Biochemist: How does a helical binder hold on to a sheet of beta strands, whose backbone hydrogen bonds are largely satisfied and whose side chains range from greasy to charged? Our target is an outer membrane protein beta-barrel domain-containing protein from Negativicutes.

Target: MKKYAFLTAVMGLSLTSVAAAAPINHIGTHHTAVGVGTKEAFIEHKATDELTVGVARNDRDEYGNPKDVYLQYNVVGENLRLIGGYRWDMKQTGENNAFAGVGLSTPTVLGFNAYASYVAGKDFNEAQVGLNKSLIANLDLNVNYHNFKPDHGSRENGVGVGVTMHF

Starting minibinder: NDEEKEEALKAALLAEVAKAQVITVRTVAKMLADIEAGGDDPDKLQEYDDAVDEFEDSVPPILEAIHKYLSFRFRRFLRHHHHQ

Here is the predicted structure of the unmutated complex.
């Protein structure tokens, strides 16, 4: 069951044209989150209490649909993570990029948590601010704003909405 | 002592994170209010960009605090597990 869900989500990421960097999610250790939204699609797995691994496909308009593979390390619980990864398939901005950054989030209060992240690579930096809301068990609504700044070219920003299932 | 130093570094790190968390909550609250009002107003996108700039400015102090905290923990770990 989990194997098919992961493969289906990866195929879904490949088939959709709308994707963005993953939100900062609160999921249980050894659980998987799959998200699809207007600006992002991702799948990630919390391998340990501190370590999350994932892949994402992003929508950046004229800069195409860059893909990420990423790791997140929880420095202080869910409050703060270090992020590292590799992004490819960016149009107009050139090369594939290793990137690093930070992500932070608030505690969950009444099913809400807010988050922000900042990552930078050789040819870009990107910030995201967003909100997760638990709708029912294992299903979250997400609203986010991203600001993608390639080193050469105009910035690209947008508001996205999506849903995340975790299991 | 080492435990008190580690806790002080962790507290300093959390203080920097709290500043960024406030920026984040304020930005999200504005975004939700704009969605309720039916907004796709270009002036609102500028407000989000300004908020993102403020968040980005909070990142270097957080990185410095992370460095201090994790470096101290690593050095403390090495002192406890060094075999001679």
């Amino acid at each position: 069951m989990k194997k098919y869900a992961f493969l289906t989500a990866v195929m879904g990421l490949s088939l959709t044209s709308v994707a963005a960097a993953a939100p900062i999610n609160h999921i249980g250790t050894h659980h998987t989150a799959v998200g699809v939204g207007t600006k992002e699609a991702f799948i990630e797995h919390k391998a340990t209490d501190e370590l999350t691994v994932g892949v994402a496909r992003n929508d950046r308009d004229e800069y195409g649909n860059p893909k990420d593979v990423y790791l997140q390390y929880n420095v202080v619980g869910e409050n703060l993570r270090l992020i590292g990864g590799y992004r490819w398939d960016m149009k107009q901005t050139g090369e594939n990029n290793a990137f690093a950054g930070v992500g932070l989030s608030t505690p969950t209060v009444l099913g809400f948590n807010a988050y922000a992240s900042y990552v930078a690579g050789k040819d870009f930096n990107e910030a995201q601010v967003g909100l997760n809301k638990s709708l029912i068990a294992n299903l979250d609504l997400n609203v986010n704003y991203h600001n993608f700044k390639p080193d050469h070219g105009s910035r690209e920003n947008g508001v996205g909405v999506g849903v995340t299932m975790h299991f | 002592n080492d435990e008190e130093k580690e806790e002080a570094l962790k507290a300093a790190l959390l203080a920097e994170v709290a500043k960024a968390q406030v920026i984040t909550v304020r930005t999200v609250a504005k975004m939700l209010a704009d969605i309720e009002a039916g907004g796709d107003d270009p002036d609102k996108l500028q407000e989000y960009d300004d908020a993102v700039d403020e968040f980005e400015d909070s990142v270097p102090p957080i990185l410095e605090a992370i460095h201090k905290y994790l470096s101290f923990r690593f050095r403390r770990f090495l002192r406890h597990h060094h075999h001679q």

Structural biologist: All structures and effects here come from comparing computed predictions, not from measurement. Residues we name from 75 upward are the target's; lower numbers are the binder's.

Biochemist: On helix 2, D49 hydrogen-bonds to Y145, N147 and N157 and pairs with R155, while V59 touches V102 and Y118. I only have budget for improvements. Does D49Q+V59L qualify?

Structural biologist: It doesn't; predicted binding goes down. L59 keeps the same partners, but Q49 merely rests against R155, and D53's salt bridge to K149 disappears. The lost polar links may be responsible.

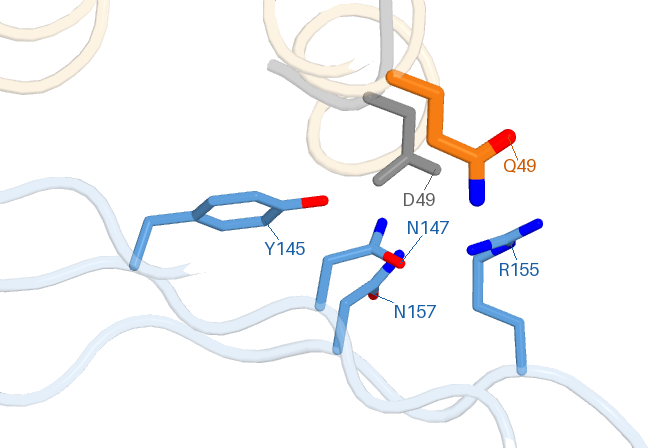
D49Q near Y145, N147, R155 and N157, with the old side chain gray, the new orange and target residues blue. Throughout, dashed lines are the polar contacts of just the one model drawn; the text goes by what most predictions agree on, which may be fewer bonds.

Biochemist: On helix 1, K10 grazes V76, and M31 contacts V143, N144 and Y145. With only K10R+M31L changed, would binding stay the same?

Structural biologist: No, it is predicted to increase, making this the current lead. R10 still grazes V76, L31 trades Y145 for V159, and I35 reaches V143. Leucine may suit this valine patch, though neither substitution is isolated.

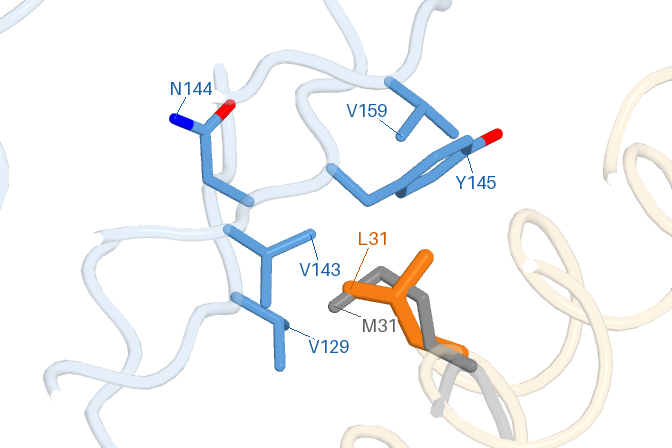
M31L among V129, V143, Y145 and V159.

Biochemist: V52 on helix 2 meets Y145 and N147; V59 meets V102 and Y118. If built, would V52L+V59L beat the current lead?

Structural biologist: Probably not; it falls short in the prediction. L52 reaches A127, V129 and Y145, and L59 keeps its partners, but F55 loses Y118 and I35 loses V143. The added bulk may unsettle other packing.

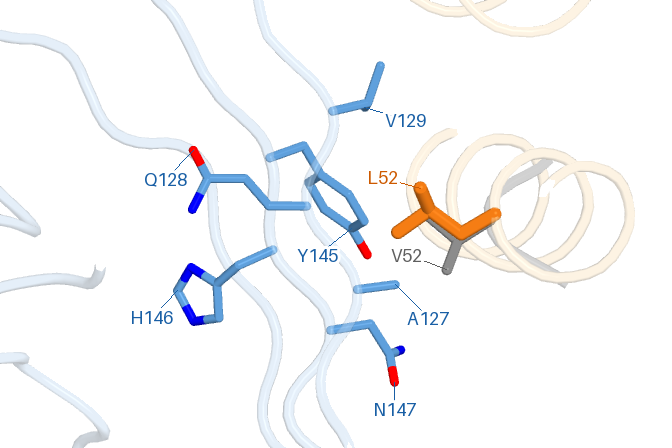
V52L beside A127, V129, Y145 and N147.

Biochemist: T24 on helix 1 covers A114, Y115 and A116; L45 on helix 2 skims Y145 and N157. With T24V+L45H, do we lose affinity?

Structural biologist: Yes, computed affinity falls. V24 covers the same residues and H45 hydrogen-bonds to N157, but Q21's bond to N79 and F55's contact with L104 vanish, perhaps outweighing the gain.

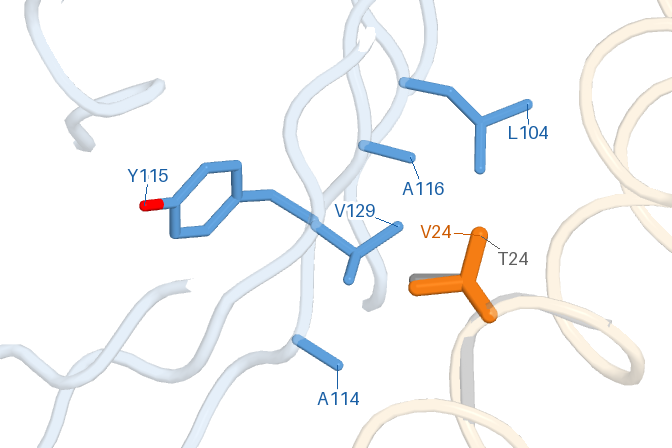
T24V facing A114, Y115 and A116.

Biochemist: L13 touches V76 and L80, V17 touches L80, Y48 meets Y145, and V59 meets V102 and Y118. Would L13W+V17N+Y48W+V59M tighten or loosen the grip?

Structural biologist: Loosen it greatly, by prediction, leaving no reliable placement. Bulky tryptophans or a polar asparagine against leucine could be at fault.

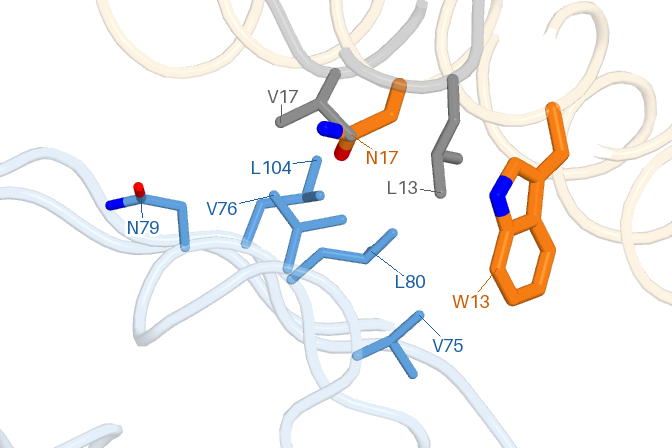
L13W and V17N near V76 and L80.

Biochemist: L13, V17 and I66 share L80, with I66 also on L82; F55 spans L104, A116, S117 and Y118. Would L13I+V17S+F55M+I66F make a poorer binder?

Structural biologist: Yes, a far poorer one is predicted. Its position is uncertain, so disrupted hydrophobic packing is only a guess.

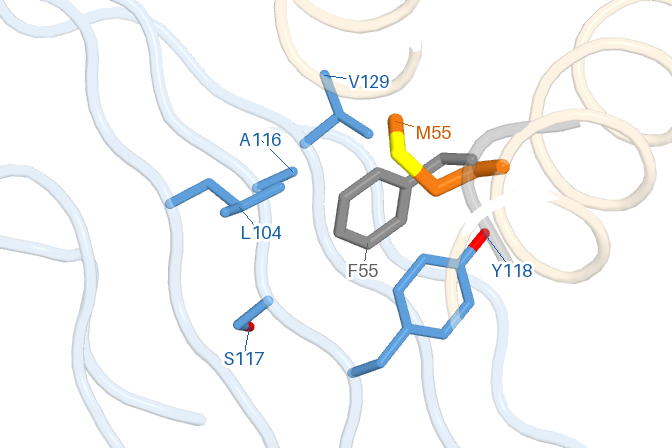
F55M beside L104, A116, S117 and Y118.

Biochemist: T24 covers A114 through A116, V28 meets A114, G130 and L131, and Y48 contacts Y145, which L45 skims. Does T24V+V28A+L45H+Y48I earn a place in my budget?

Structural biologist: It does; predicted binding goes up, and this becomes the current lead. V24 keeps its partners, A28 makes only light contact, and H45 and I48 lie against Y145. Since T24V+L45H alone falls short, the smaller residues at 28, 48 or both probably help the helices settle.

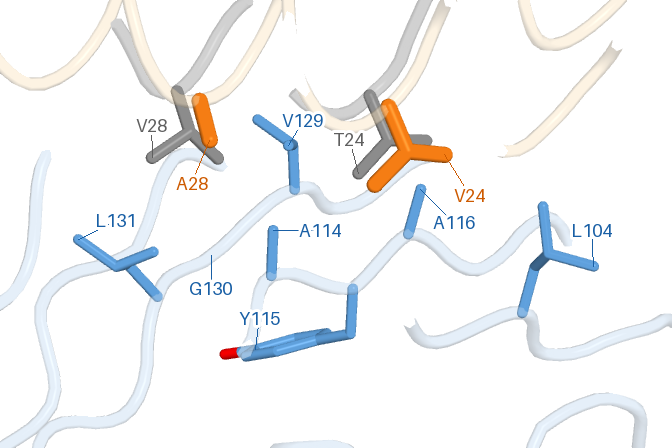
T24V and V28A over A114, A116, G130 and L131.

Biochemist: L13 contacts V76 and L80, A28 brushes L131, F55 covers L104, A116 and S117, and E56 touches Y118 and A127 while pairing with K149. Would L13V+A28Q+F55Y+E56S leave binding unchanged?

Structural biologist: No, modelled binding drops steeply, with no trustworthy pose. Removing a salt bridge and adding polar groups to a greasy face are both plausible causes.

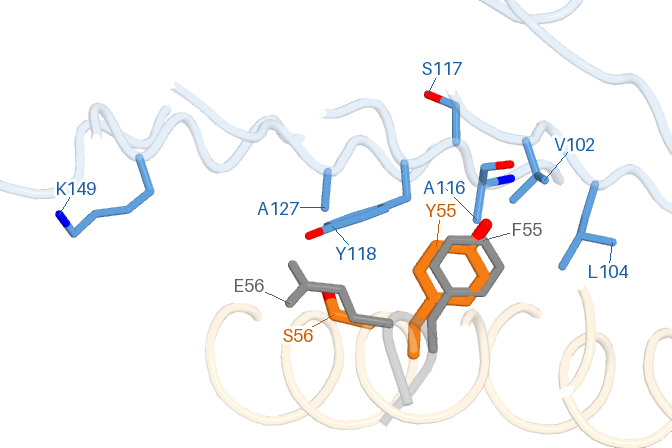
F55Y and E56S near L104, Y118, A127 and K149.

Biochemist: V24 covers A114 through A116, L31 and I35 share V143 and V159, and V59 meets V102 and Y118. Would a V24N+L31F+I35V+V59A variant outdo the current lead?

Structural biologist: Probably not; it is predicted to fall far short and finds no dependable position. Burying asparagine and shortening hydrophobic side chains may both cost it.

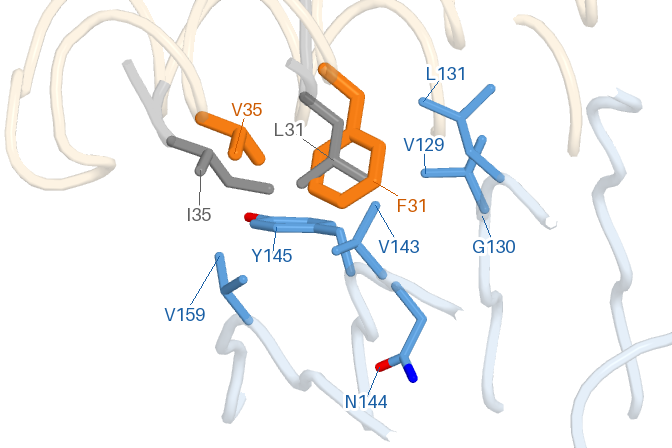
L31F and I35V near V143, Y145 and V159.

Biochemist: D34 on helix 1 only brushes V159. Does D34A cost affinity?

Structural biologist: Yes, predicted affinity falls sharply. A34 has no stable contact, and the binder shifts, taking R10 off V76 and L13 off V76 and L80. The aspartate's own contacts don't explain this.

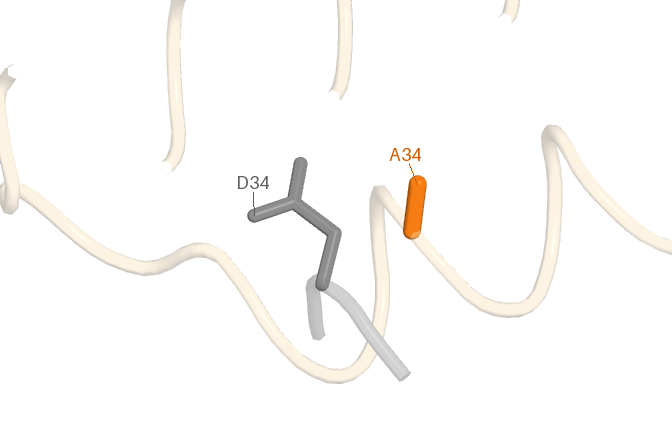
D34A, with the old binder laid onto the new pose and no target residue close enough to draw.

Biochemist: A20 on helix 1 grazes L104; D49 hydrogen-bonds to Y145, N147 and N157. Would A20G+D49Q strengthen or weaken the hold?

Structural biologist: Likely neither; predicted binding is about level, so the current lead stays. G20 still grazes L104, and Q49 bonds to Y145 and N157. Unlike in the earlier glutamine variant, much of the network survives, which may explain the tolerance.

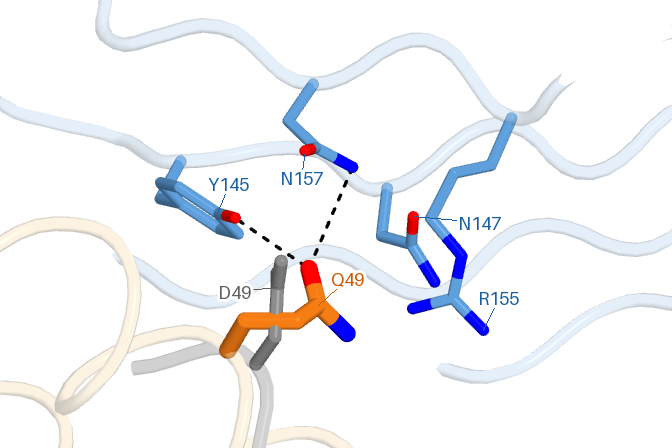
D49Q among Y145, N147, R155 and N157.

Biochemist: T27 on helix 1 rests on V129, and F55 on L104, A116 and S117. Suppose T27I+F55M were present. Would the binder be poorer?

Structural biologist: Yes, much poorer in the prediction. I27 retains V129, but M55 keeps only A116, suggesting that methionine cannot replace the ring's broad surface.

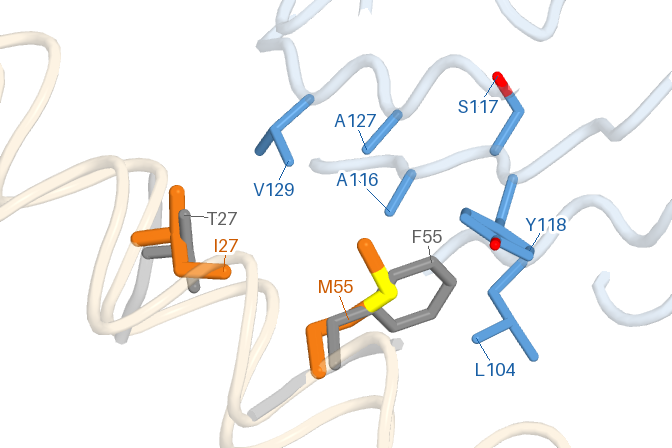
F55M and T27I near L104, A116 and V129.

Biochemist: A28 skims A114 and V129 through L131; D49 bonds to Y145, N147 and N157. Does A28I+D49F qualify as an improvement?

Structural biologist: It doesn't; computed binding goes far down. I28 sits against V129 through L131, while F49 hardly reaches the target. Lost hydrogen bonds are a likely cause, though bulk at 28 may contribute.

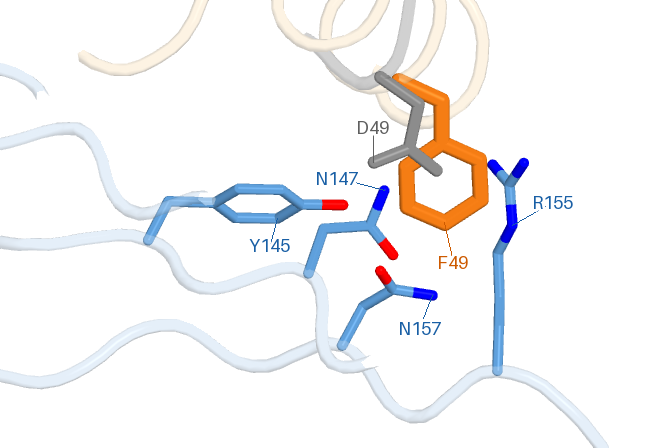
D49F near Y145, N147, R155 and N157.

Biochemist: F55 lies on L104, A116 and S117. If F55Y were the only difference, would binding remain the same?

Structural biologist: No, it is expected to decrease. Y55 hydrogen-bonds to the S117 backbone and reaches Y118 and A127, but leaves L104. The binder shifts, and L13 loses V76 and L80. Accommodating the hydroxyl apparently costs packing elsewhere.

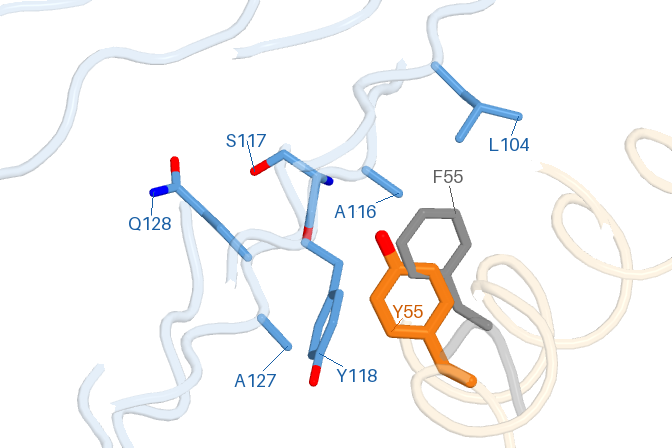
F55Y beside L104, S117, Y118 and A127.

Biochemist: V52 now only grazes A127 and V129. Would V52L alone beat the current lead?

Structural biologist: Most likely, yes; predicted binding improves, and the substitution is kept. L52 contacts A127, Q128, V129 and Y145, seemingly filling a gap, while F55 regains Y118. The earlier setback may reflect V59L or the different background.

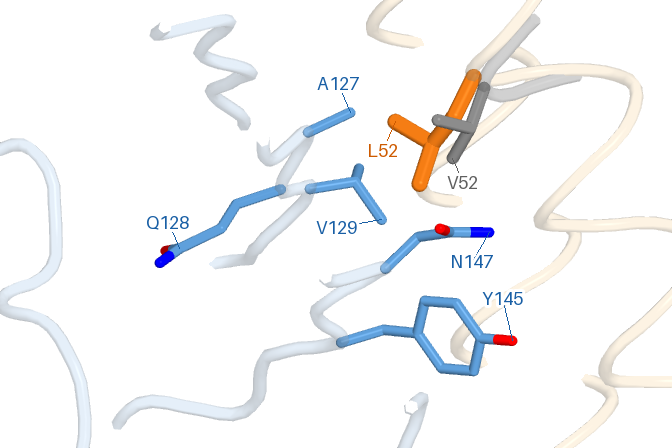
V52L against A127, Q128, V129 and Y145.

Biochemist: I48 and L52 touch Y145, D49 bonds to Y145, N147 and N157, and L63 meets V102. If we make I48T+D49E+L52P+L63Y, do we lose affinity?

Structural biologist: Yes, modelled affinity falls heavily. T48, E49 and P52 still touch Y145, but position 49's hydrogen bonds vanish and Y63 has no lasting contact. Proline may also distort helix 2.

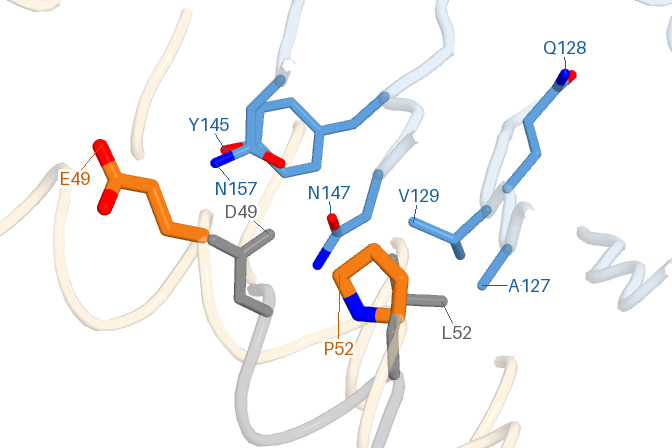
L52P and D49E near A127, Y145, N147 and N157.

Biochemist: Which design is best overall?

Structural biologist: The one carrying K10R+T24V+V28A+M31L+L45H+Y48I+V52L, predicted to bind far better than the start, with a confidently modelled interface.

Final sequence: NDEEKEEALRAALLAEVAKAQVIVVRTAAKLLADIEAGGDDPDKHQEIDDALDEFEDSVPPILEAIHKYLSFRFRRFLRHHHHQ

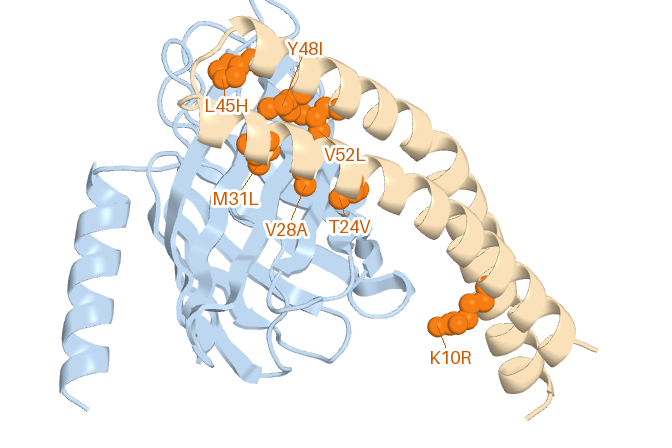
The final complex, with the target pale blue, the binder pale orange and side chains that differ from the start as orange spheres.

Biochemist: What does this target want from a binder?

Structural biologist: The predictions favor a long hydrophobic face with a polar edge. Aliphatic L13, V17, I62 and I66 gather around L80; V24 covers A114 through A116; L31 and I35 meet V143 and V159. Leucine suits position 52 in this background, and phenylalanine suits 55. Smaller residues at 28 and 48 are favored as a set with V24 and H45.

At the edge, the predictions favor a side chain at 49 that hydrogen-bonds to Y145 and N157, and the best design keeps acidic D53 and E56 beside K149. They argue against D34A and F55Y individually. Less certainly, because the substitutions come in groups, they disfavor polar residues at 17, asparagine at 24, phenylalanine at 49, proline at 52, methionine at 55 and replacing V59.